The target was the effector-associated constant component EACC1 from Pseudonardiaceae's kin, the family Pseudonocardiaceae, with the sequence: MDIAVSVNDPALQESLLDWLRGDPELRPAVRKRYAAPKPGELGTIADAIMISVGSGGALTVLASAVKAWVQRPRGKHVVVRVSRGDRVAEIDAERVGSEDIEAILDRVFREDESA

The starting binder was a nanobody with the sequence: EVQLVESGGGLVQPGGSLRLSCTTSTSLDDFNEFGWYRQAPGKQRELVASISKGGGTNYADSMKGRFTISRDNARNTVFLEMNNLTTEDTAVYYCNARRPLSSSIKVYYWGQGTQVTVSS

In silico complex, binder last:
């Protein structure tokens, strides 16, 4: 399955990309996605980070990495958007407290295995 | 699991009317807001109308007076009534549901879309 991750600031999005590439379980699955350019524009700016998540808990690793990155102190208002197909989660880093972001992301984006 | 299914799209002449339906697999009360969005070829997806759990509505300025959003909790269905349609209303119309899972995380669900074509 493919999960898209973006940040509301391009420099912070590059920071998150580097963060995810630093995780040996995630690094081989992480790539950039580029926006389709409008007519007359160059299409060289990444609009999202793409992560290929297979079976075996890679989603949990991704959720943990995103949680850790979001909880780092920053001087900016940060919003992280995580999407898979028809599901989108927005994380407001300024409102993050003791909430279990990892468990929430894992539950939202897990393939439907509930019986 | 949350699923949204749109229906009611089709081909209609200018000046005509359509009613779109969005049926959810769970109670409408599980969500704090529903919206109808549309996307014409080559354009970004745009809000058409939204309705809150309490019944409050919001409309994009260009849709006011022509479009009406409503909800029927007994049928788990949200409606968009579209009147006085013009060719500019041709688009894929998407249902969207918003669920705040926590103070820091909101989750949005999208339907597959239903095509509306206004052609003379």
């Amino acid at each position: 399955m493919d999960i898209a991750v973006s940040v509301n600031d391009p420099a912070l999005q590059e920071s998150l990309l580097d963060w995810l590439r630093g995780d040996p379980e995630l690094r081989p699955a992480v790539r950039k996605r580029y926006a389709a350019p409008k007519p007359g524009e160059l299409g060289t700016i990444a609009d999202a980070i793409m992560i290929s998540v297979g079976s075996g808990g890679a989603l949990t690793v991704l959720a943990s990495a995103v949680k850790a990155w979001v909880q780092r102190p920053r001087g900016k208002h940060v919003v992280v958007r995580v999407s898979r197909g028809d599901r989108v989660a927005e994380i407001d880093a300024e409102r993050v407290g003791s909430e279990d972001i990892e468990a929430i992301l894992d539950r939202v984006f897990r393939e439907d295995e509930s019986a | 699991e949350v699923q949204l299914v749109e229906s009611g799209g089709g081909l209609v002449q200018p000046g005509g009317s359509l009613r779109l339906s969005c049926t959810t697999s769970t109670s409408l009360d599980d969500f704090n807001e529903f919206g109808w969005y549309r996307q014409a070829p080559g354009k970004q997806r745009e809000l058409v109308a939204s309705i809150s759990k309490g019944g409050g509505t919001n409309y994009a300025d260009s849709m006011k007076g022509r479009f009406t959003i409503s909800r029927d909790n007994a049928r788990n269905t949200v409606f968009l009534e579209m009147n006085n349609l013009t060719t500019e209303d041709t688009a894929v119309y998407y249902c969207n549901a918003r669920r705040p899972l926590s103070s820091s995380i909101k989750v949005y669900y999208w339907g597959q879309g239903t095509q509306v074509t206004v052609s003379s």

The site comprised a target strand, R87 to D92, its flanking loops, and a helix bearing I101, I104 and V108. The nanobody's third hypervariable loop, CDR3, paired with the strand through backbone hydrogen bonds and presented hydrophobic side chains to the helix. Residues are numbered sequentially along each chain, not by an antibody scheme. Every structure and binding outcome described here was computed rather than measured.

When I105L and Y109E were introduced into CDR3 in the first trial, the predicted complex was much weaker. Binder I105 had nestled against target I91, I101 and I104, and binder Y109 against target R87, but the variant could not be placed reliably. Either the altered aliphatic branching or the loss of the aromatic ring may have been responsible.

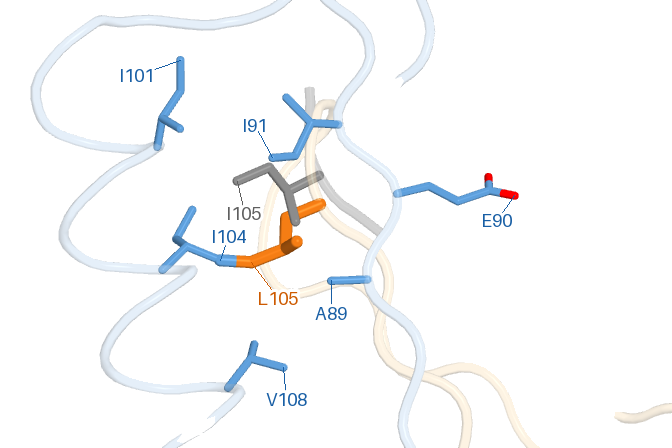
I105L is shown with target I91, I101 and I104, with the old side chain gray, the new one orange and target residues blue. In every panel, a dashed line is a polar contact in that particular model; the text follows the consensus of the predictions, so the two can differ.

Relative to the current lead, still the starting design, K106Y made the predicted interaction much weaker. The lysine had paired with target E90 through its backbone, and no dependable binding geometry emerged with tyrosine. A flexible, positive side chain may have suited this acidic neighbour better than a bulky ring.

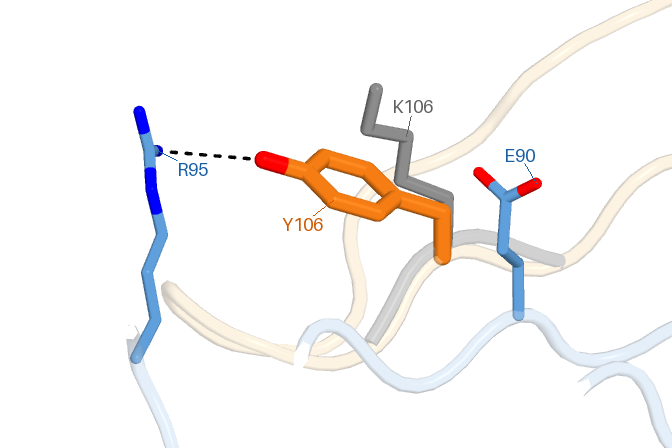
K106Y is shown beside target E90 and R95.

Predicted affinity following Y108F was essentially unchanged, and the mutation was not kept. Phenylalanine lost the tyrosine's hydrogen bond to target E90, but retained the backbone bond to target V88 and lay against both residues. The hydroxyl therefore appeared dispensable.

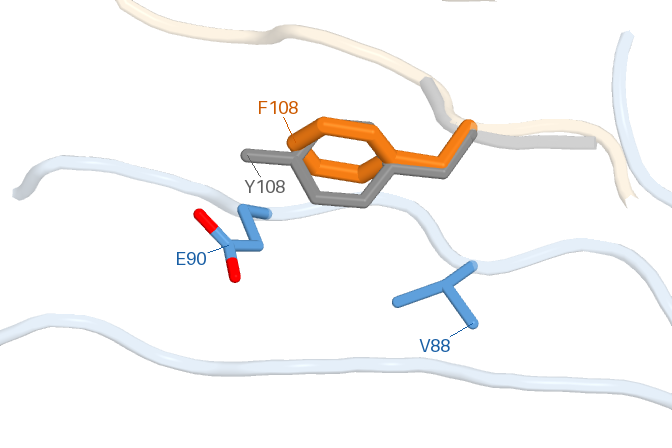
Y108F is shown with target V88 and E90.

When F31L and S102A were introduced together, the modelled complex was much tighter, and this variant became the current lead. Binder position 31, in CDR1, made no persistent target contact with either side chain. In CDR3, alanine replaced the serine's hydrogen bond to target E99 with a packing contact. Binder Y108 gained contact with target V88, while binder L101 and V107 lost their packing against target I104 and A89, respectively. A methyl group may have been easier to bury than a hydroxyl, but the contacts did not clearly explain so large a gain, and neither mutation was tested alone.

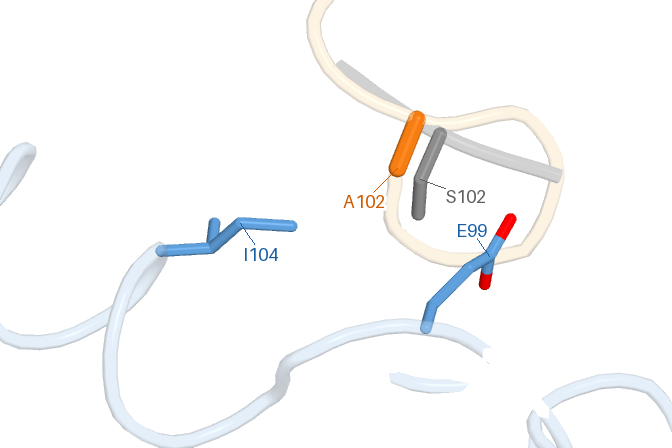
S102A is shown with target E99 and I104.

Relative to this new lead, Y108H made the computed interaction much weaker. The tyrosine had rested against target V88 and E90, whereas the histidine variant had no well-defined placement. Since phenylalanine had been tolerated, the smaller, more polar imidazole probably covered this part of the strand less effectively.

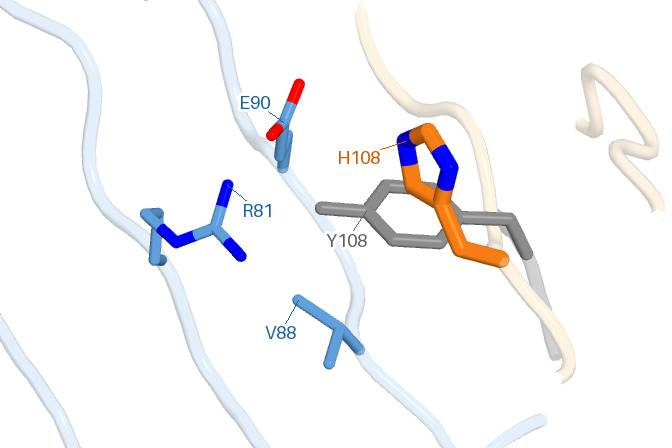
Y108H is shown with target R81, V88 and E90.

Predicted affinity following I105Y turned out much lower. Isoleucine had occupied the hydrophobic patch formed by target I91, I101 and I104, and with tyrosine the binding arrangement became uncertain. The space between strand and helix seemed ill suited to a large ring with a polar tip.

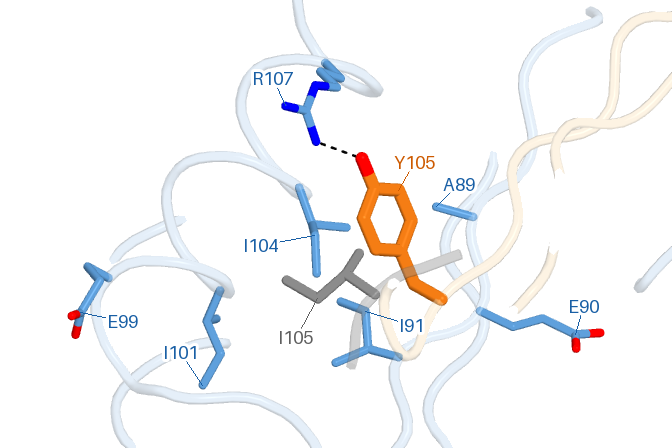
I105Y is shown among target I91, I101, I104 and neighbouring residues.

When S104G was introduced, the predicted complex was tighter, and the mutation was carried forward. Glycine preserved the backbone pairing with target D92 but gave up the serine's packing against target R95 and V96 and its hydrogen bonds to target E99. Binder A102 also left target E99. In the resulting lead it lay against target D100 and I104, while binder L101 met target I104 and R107. The conformational freedom of glycine may have let the loop settle against the helix, outweighing the lost bonds.

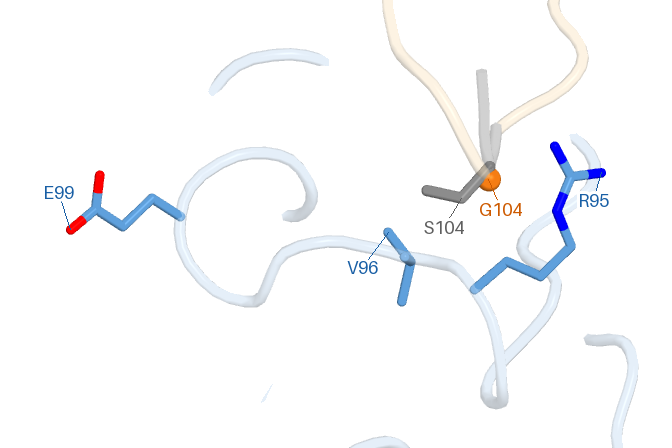
S104G is shown with target R95, V96 and E99.

Relative to the current lead, S103P with Y108H made the modelled interaction much weaker. Proline, like the serine before it, only grazed the target loop from R95 to G97. Histidine kept the backbone bond to target V88 and the packing against target E90, but lost the packing against the former and the hydrogen bond to the latter. New contacts from binder K106 to target E90 and binder V107 to target A89 did not compensate. Histidine was the likelier cause, given its earlier effect alone.

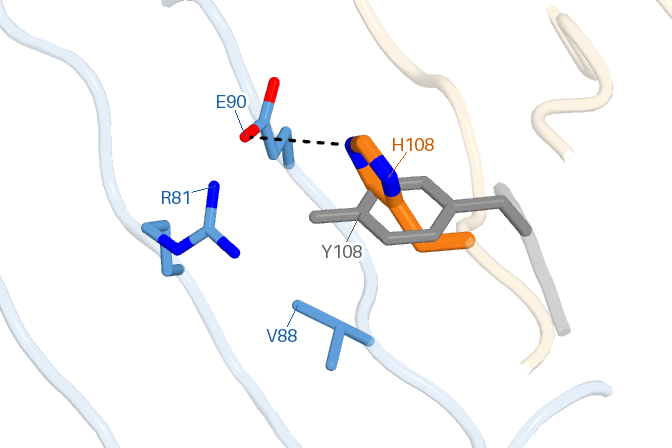
Y108H is shown near target R81, V88 and E90.

Computed affinity following D30N and S103P was about the same, so the lead was retained. Binder position 30, in CDR1, had no lasting target contact before or after, and position 103 still only brushed target R95, V96, G97 and D100. Both positions appeared peripheral to the interface.

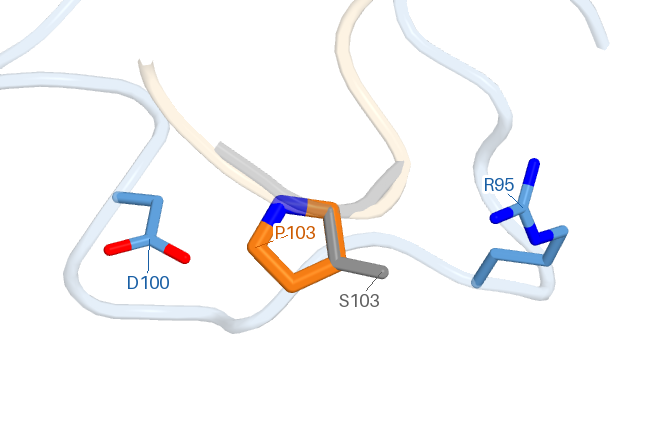
S103P is shown with target R95 and D100.

When L101P and S103P were introduced together, the predicted complex was much weaker. Proline at binder position 101 lost the leucine's contacts with target I104 and R107, while position 103 remained marginal. Binder I105 also lost target I91, although binder V107 gained target A89. The preceding trial pointed to L101P as the more probable source of the decline.

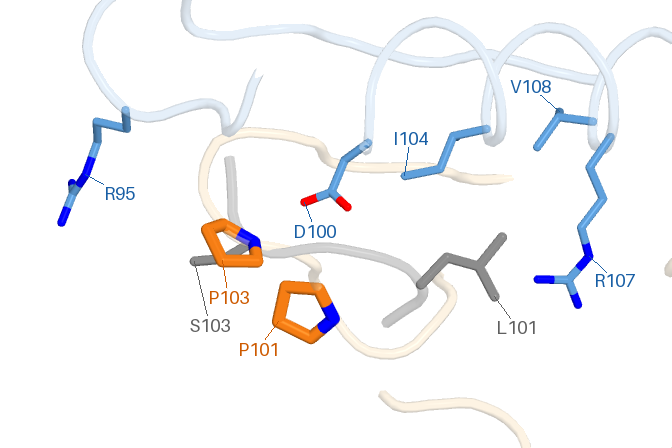
L101P and S103P are shown with target R95, D100, I104, R107 and V108.

Relative to the current lead, I105Y with K106I made the expected interaction much weaker. Binder I105 had been surrounded by target I91, V96, D100, I101 and I104, and binder K106 had paired with target E90. No reliable complex was obtained for the variant. This agreed with the earlier intolerance of tyrosine at position 105, but left the contribution of K106I unresolved.

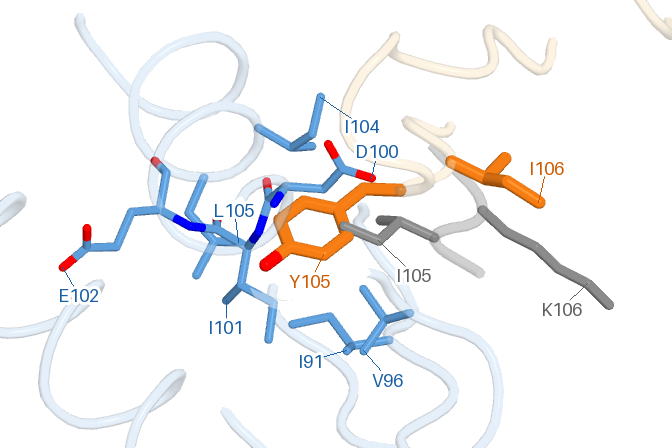
I105Y and K106I are shown with the variant superimposed on the earlier design's pose, near target I91, V96, I101 and I104.

Predicted affinity following A102F and Y109N was much lower. The alanine had fitted against target D100 and I104, and the tyrosine against target R87, but the variant's position on the target was uncertain. Phenylalanine may have crowded the helix, or asparagine may have offered too little surface to the arginine.

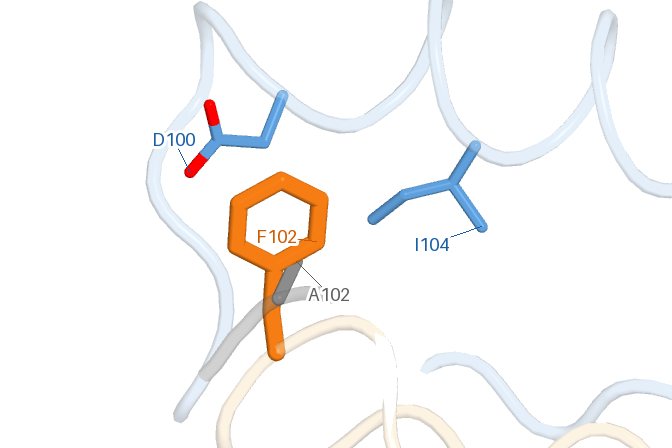
A102F is shown with target D100 and I104.

When L101P was introduced alone, the modelled complex was much weaker. The leucine's packing against target I104 and R107 again disappeared, and proline formed no stable contact in its place. This mutation was thus sufficient for a large loss, presumably by removing hydrophobic surface, constraining the CDR3 backbone, or both.

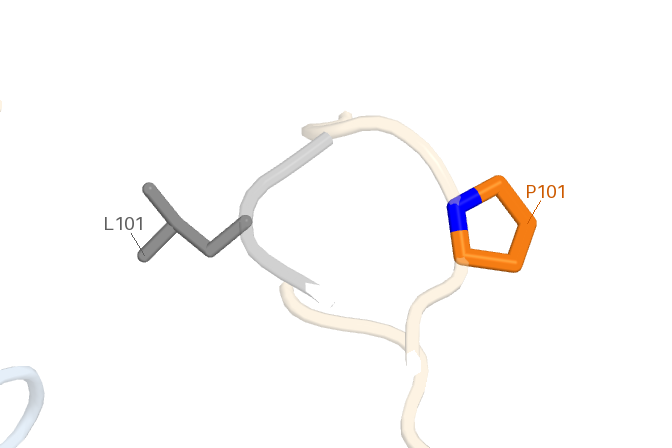
L101P is shown with the old binder superimposed on the new pose, with no target residue near enough to be drawn.

Relative to the current lead, G104N with Y109N made the predicted interaction much weaker. Binder G104 had paired with target D92 and binder Y109 had lain against target R87, whereas the variant yielded no trustworthy arrangement. Reduced loop flexibility and loss of the aromatic contact were both plausible causes, and the trial did not separate them.

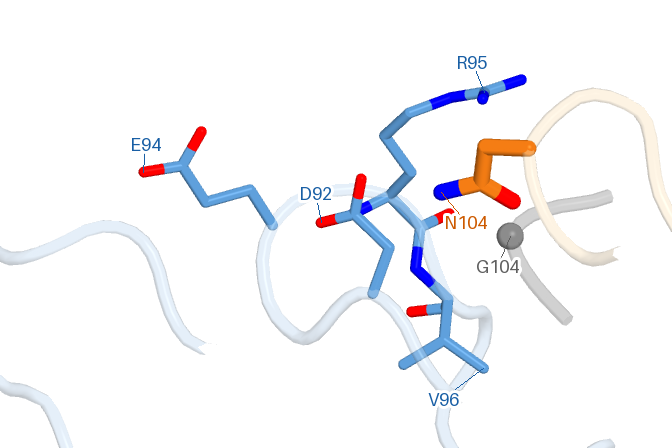
G104N is shown with the variant superimposed on the earlier design's pose, beside target D92, E94, R95 and V96.

Computed affinity following S103P alone was effectively unchanged, and the mutation was not adopted. Proline made the same glancing contacts as serine with target R95, V96, G97 and D100. A hydrogen bond appeared between binder framework residue Q112 and target D86, without evident benefit. The loop apparently accommodated a rigid residue at this position.

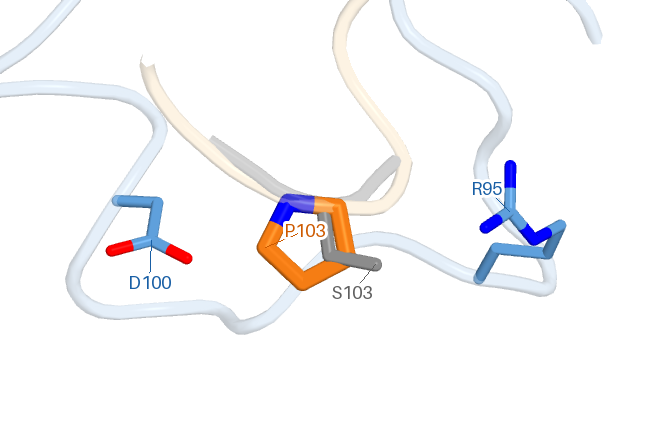
S103P is shown beside target R95 and D100.

When L101Y and S103G were introduced, the predicted complex was much weaker. Tyrosine stayed against target I104 but exchanged target R107 for V108. Glycine formed a backbone hydrogen bond to target E99, and binder V107 gained contact with target A89. These contacts did not readily explain the loss, although the ring may have fitted the helix poorly, or two consecutive glycines may have loosened the loop too far.

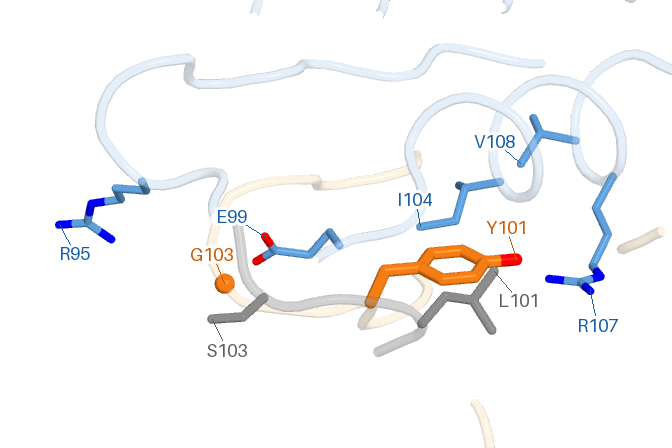
L101Y and S103G are shown with target R95, E99, I104, R107 and V108.

The best design carried F31L, S102A and S104G, and was predicted to bind much more strongly than the starting nanobody, with a confidently modelled interface. Its sequence was: EVQLVESGGGLVQPGGSLRLSCTTSTSLDDLNEFGWYRQAPGKQRELVASISKGGGTNYADSMKGRFTISRDNARNTVFLEMNNLTTEDTAVYYCNARRPLASGIKVYYWGQGTQVTVSS

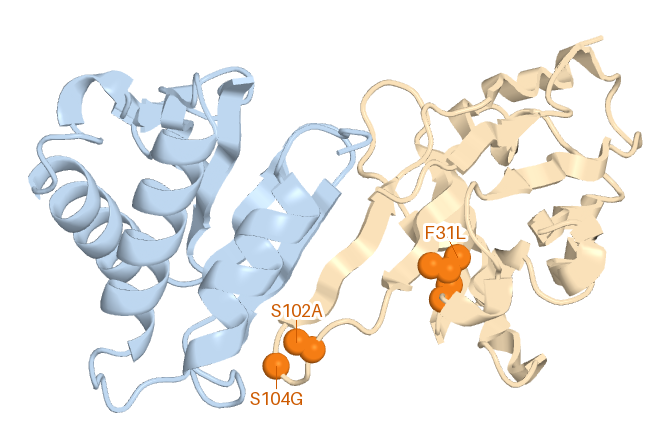
The final complex is shown with the target pale blue, the binder pale orange and the side chains that differ from the start as orange spheres.

Overall, the predictions favored a binder that paired with the target strand while covering the adjacent helix with aliphatic side chains. The backbones of binder G104, K106, Y108 and W110 bonded to target D92, E90, V88 and D86, respectively. On the helix side, the favored binder had leucine at 101, isoleucine at 105 and valine at 107, with glycine at 104 and alanine at 102, the last supported only in combination with F31L. Binder position 108 accepted tyrosine or phenylalanine, and position 103 serine or proline. Lysine was best retained at 106, as was tyrosine at 109 against target R87, although 109 was only changed alongside other positions. Hydrogen bonds to target E99 were not required. The predictions argued against proline at binder position 101, tyrosine at 105 or 106, and histidine at 108.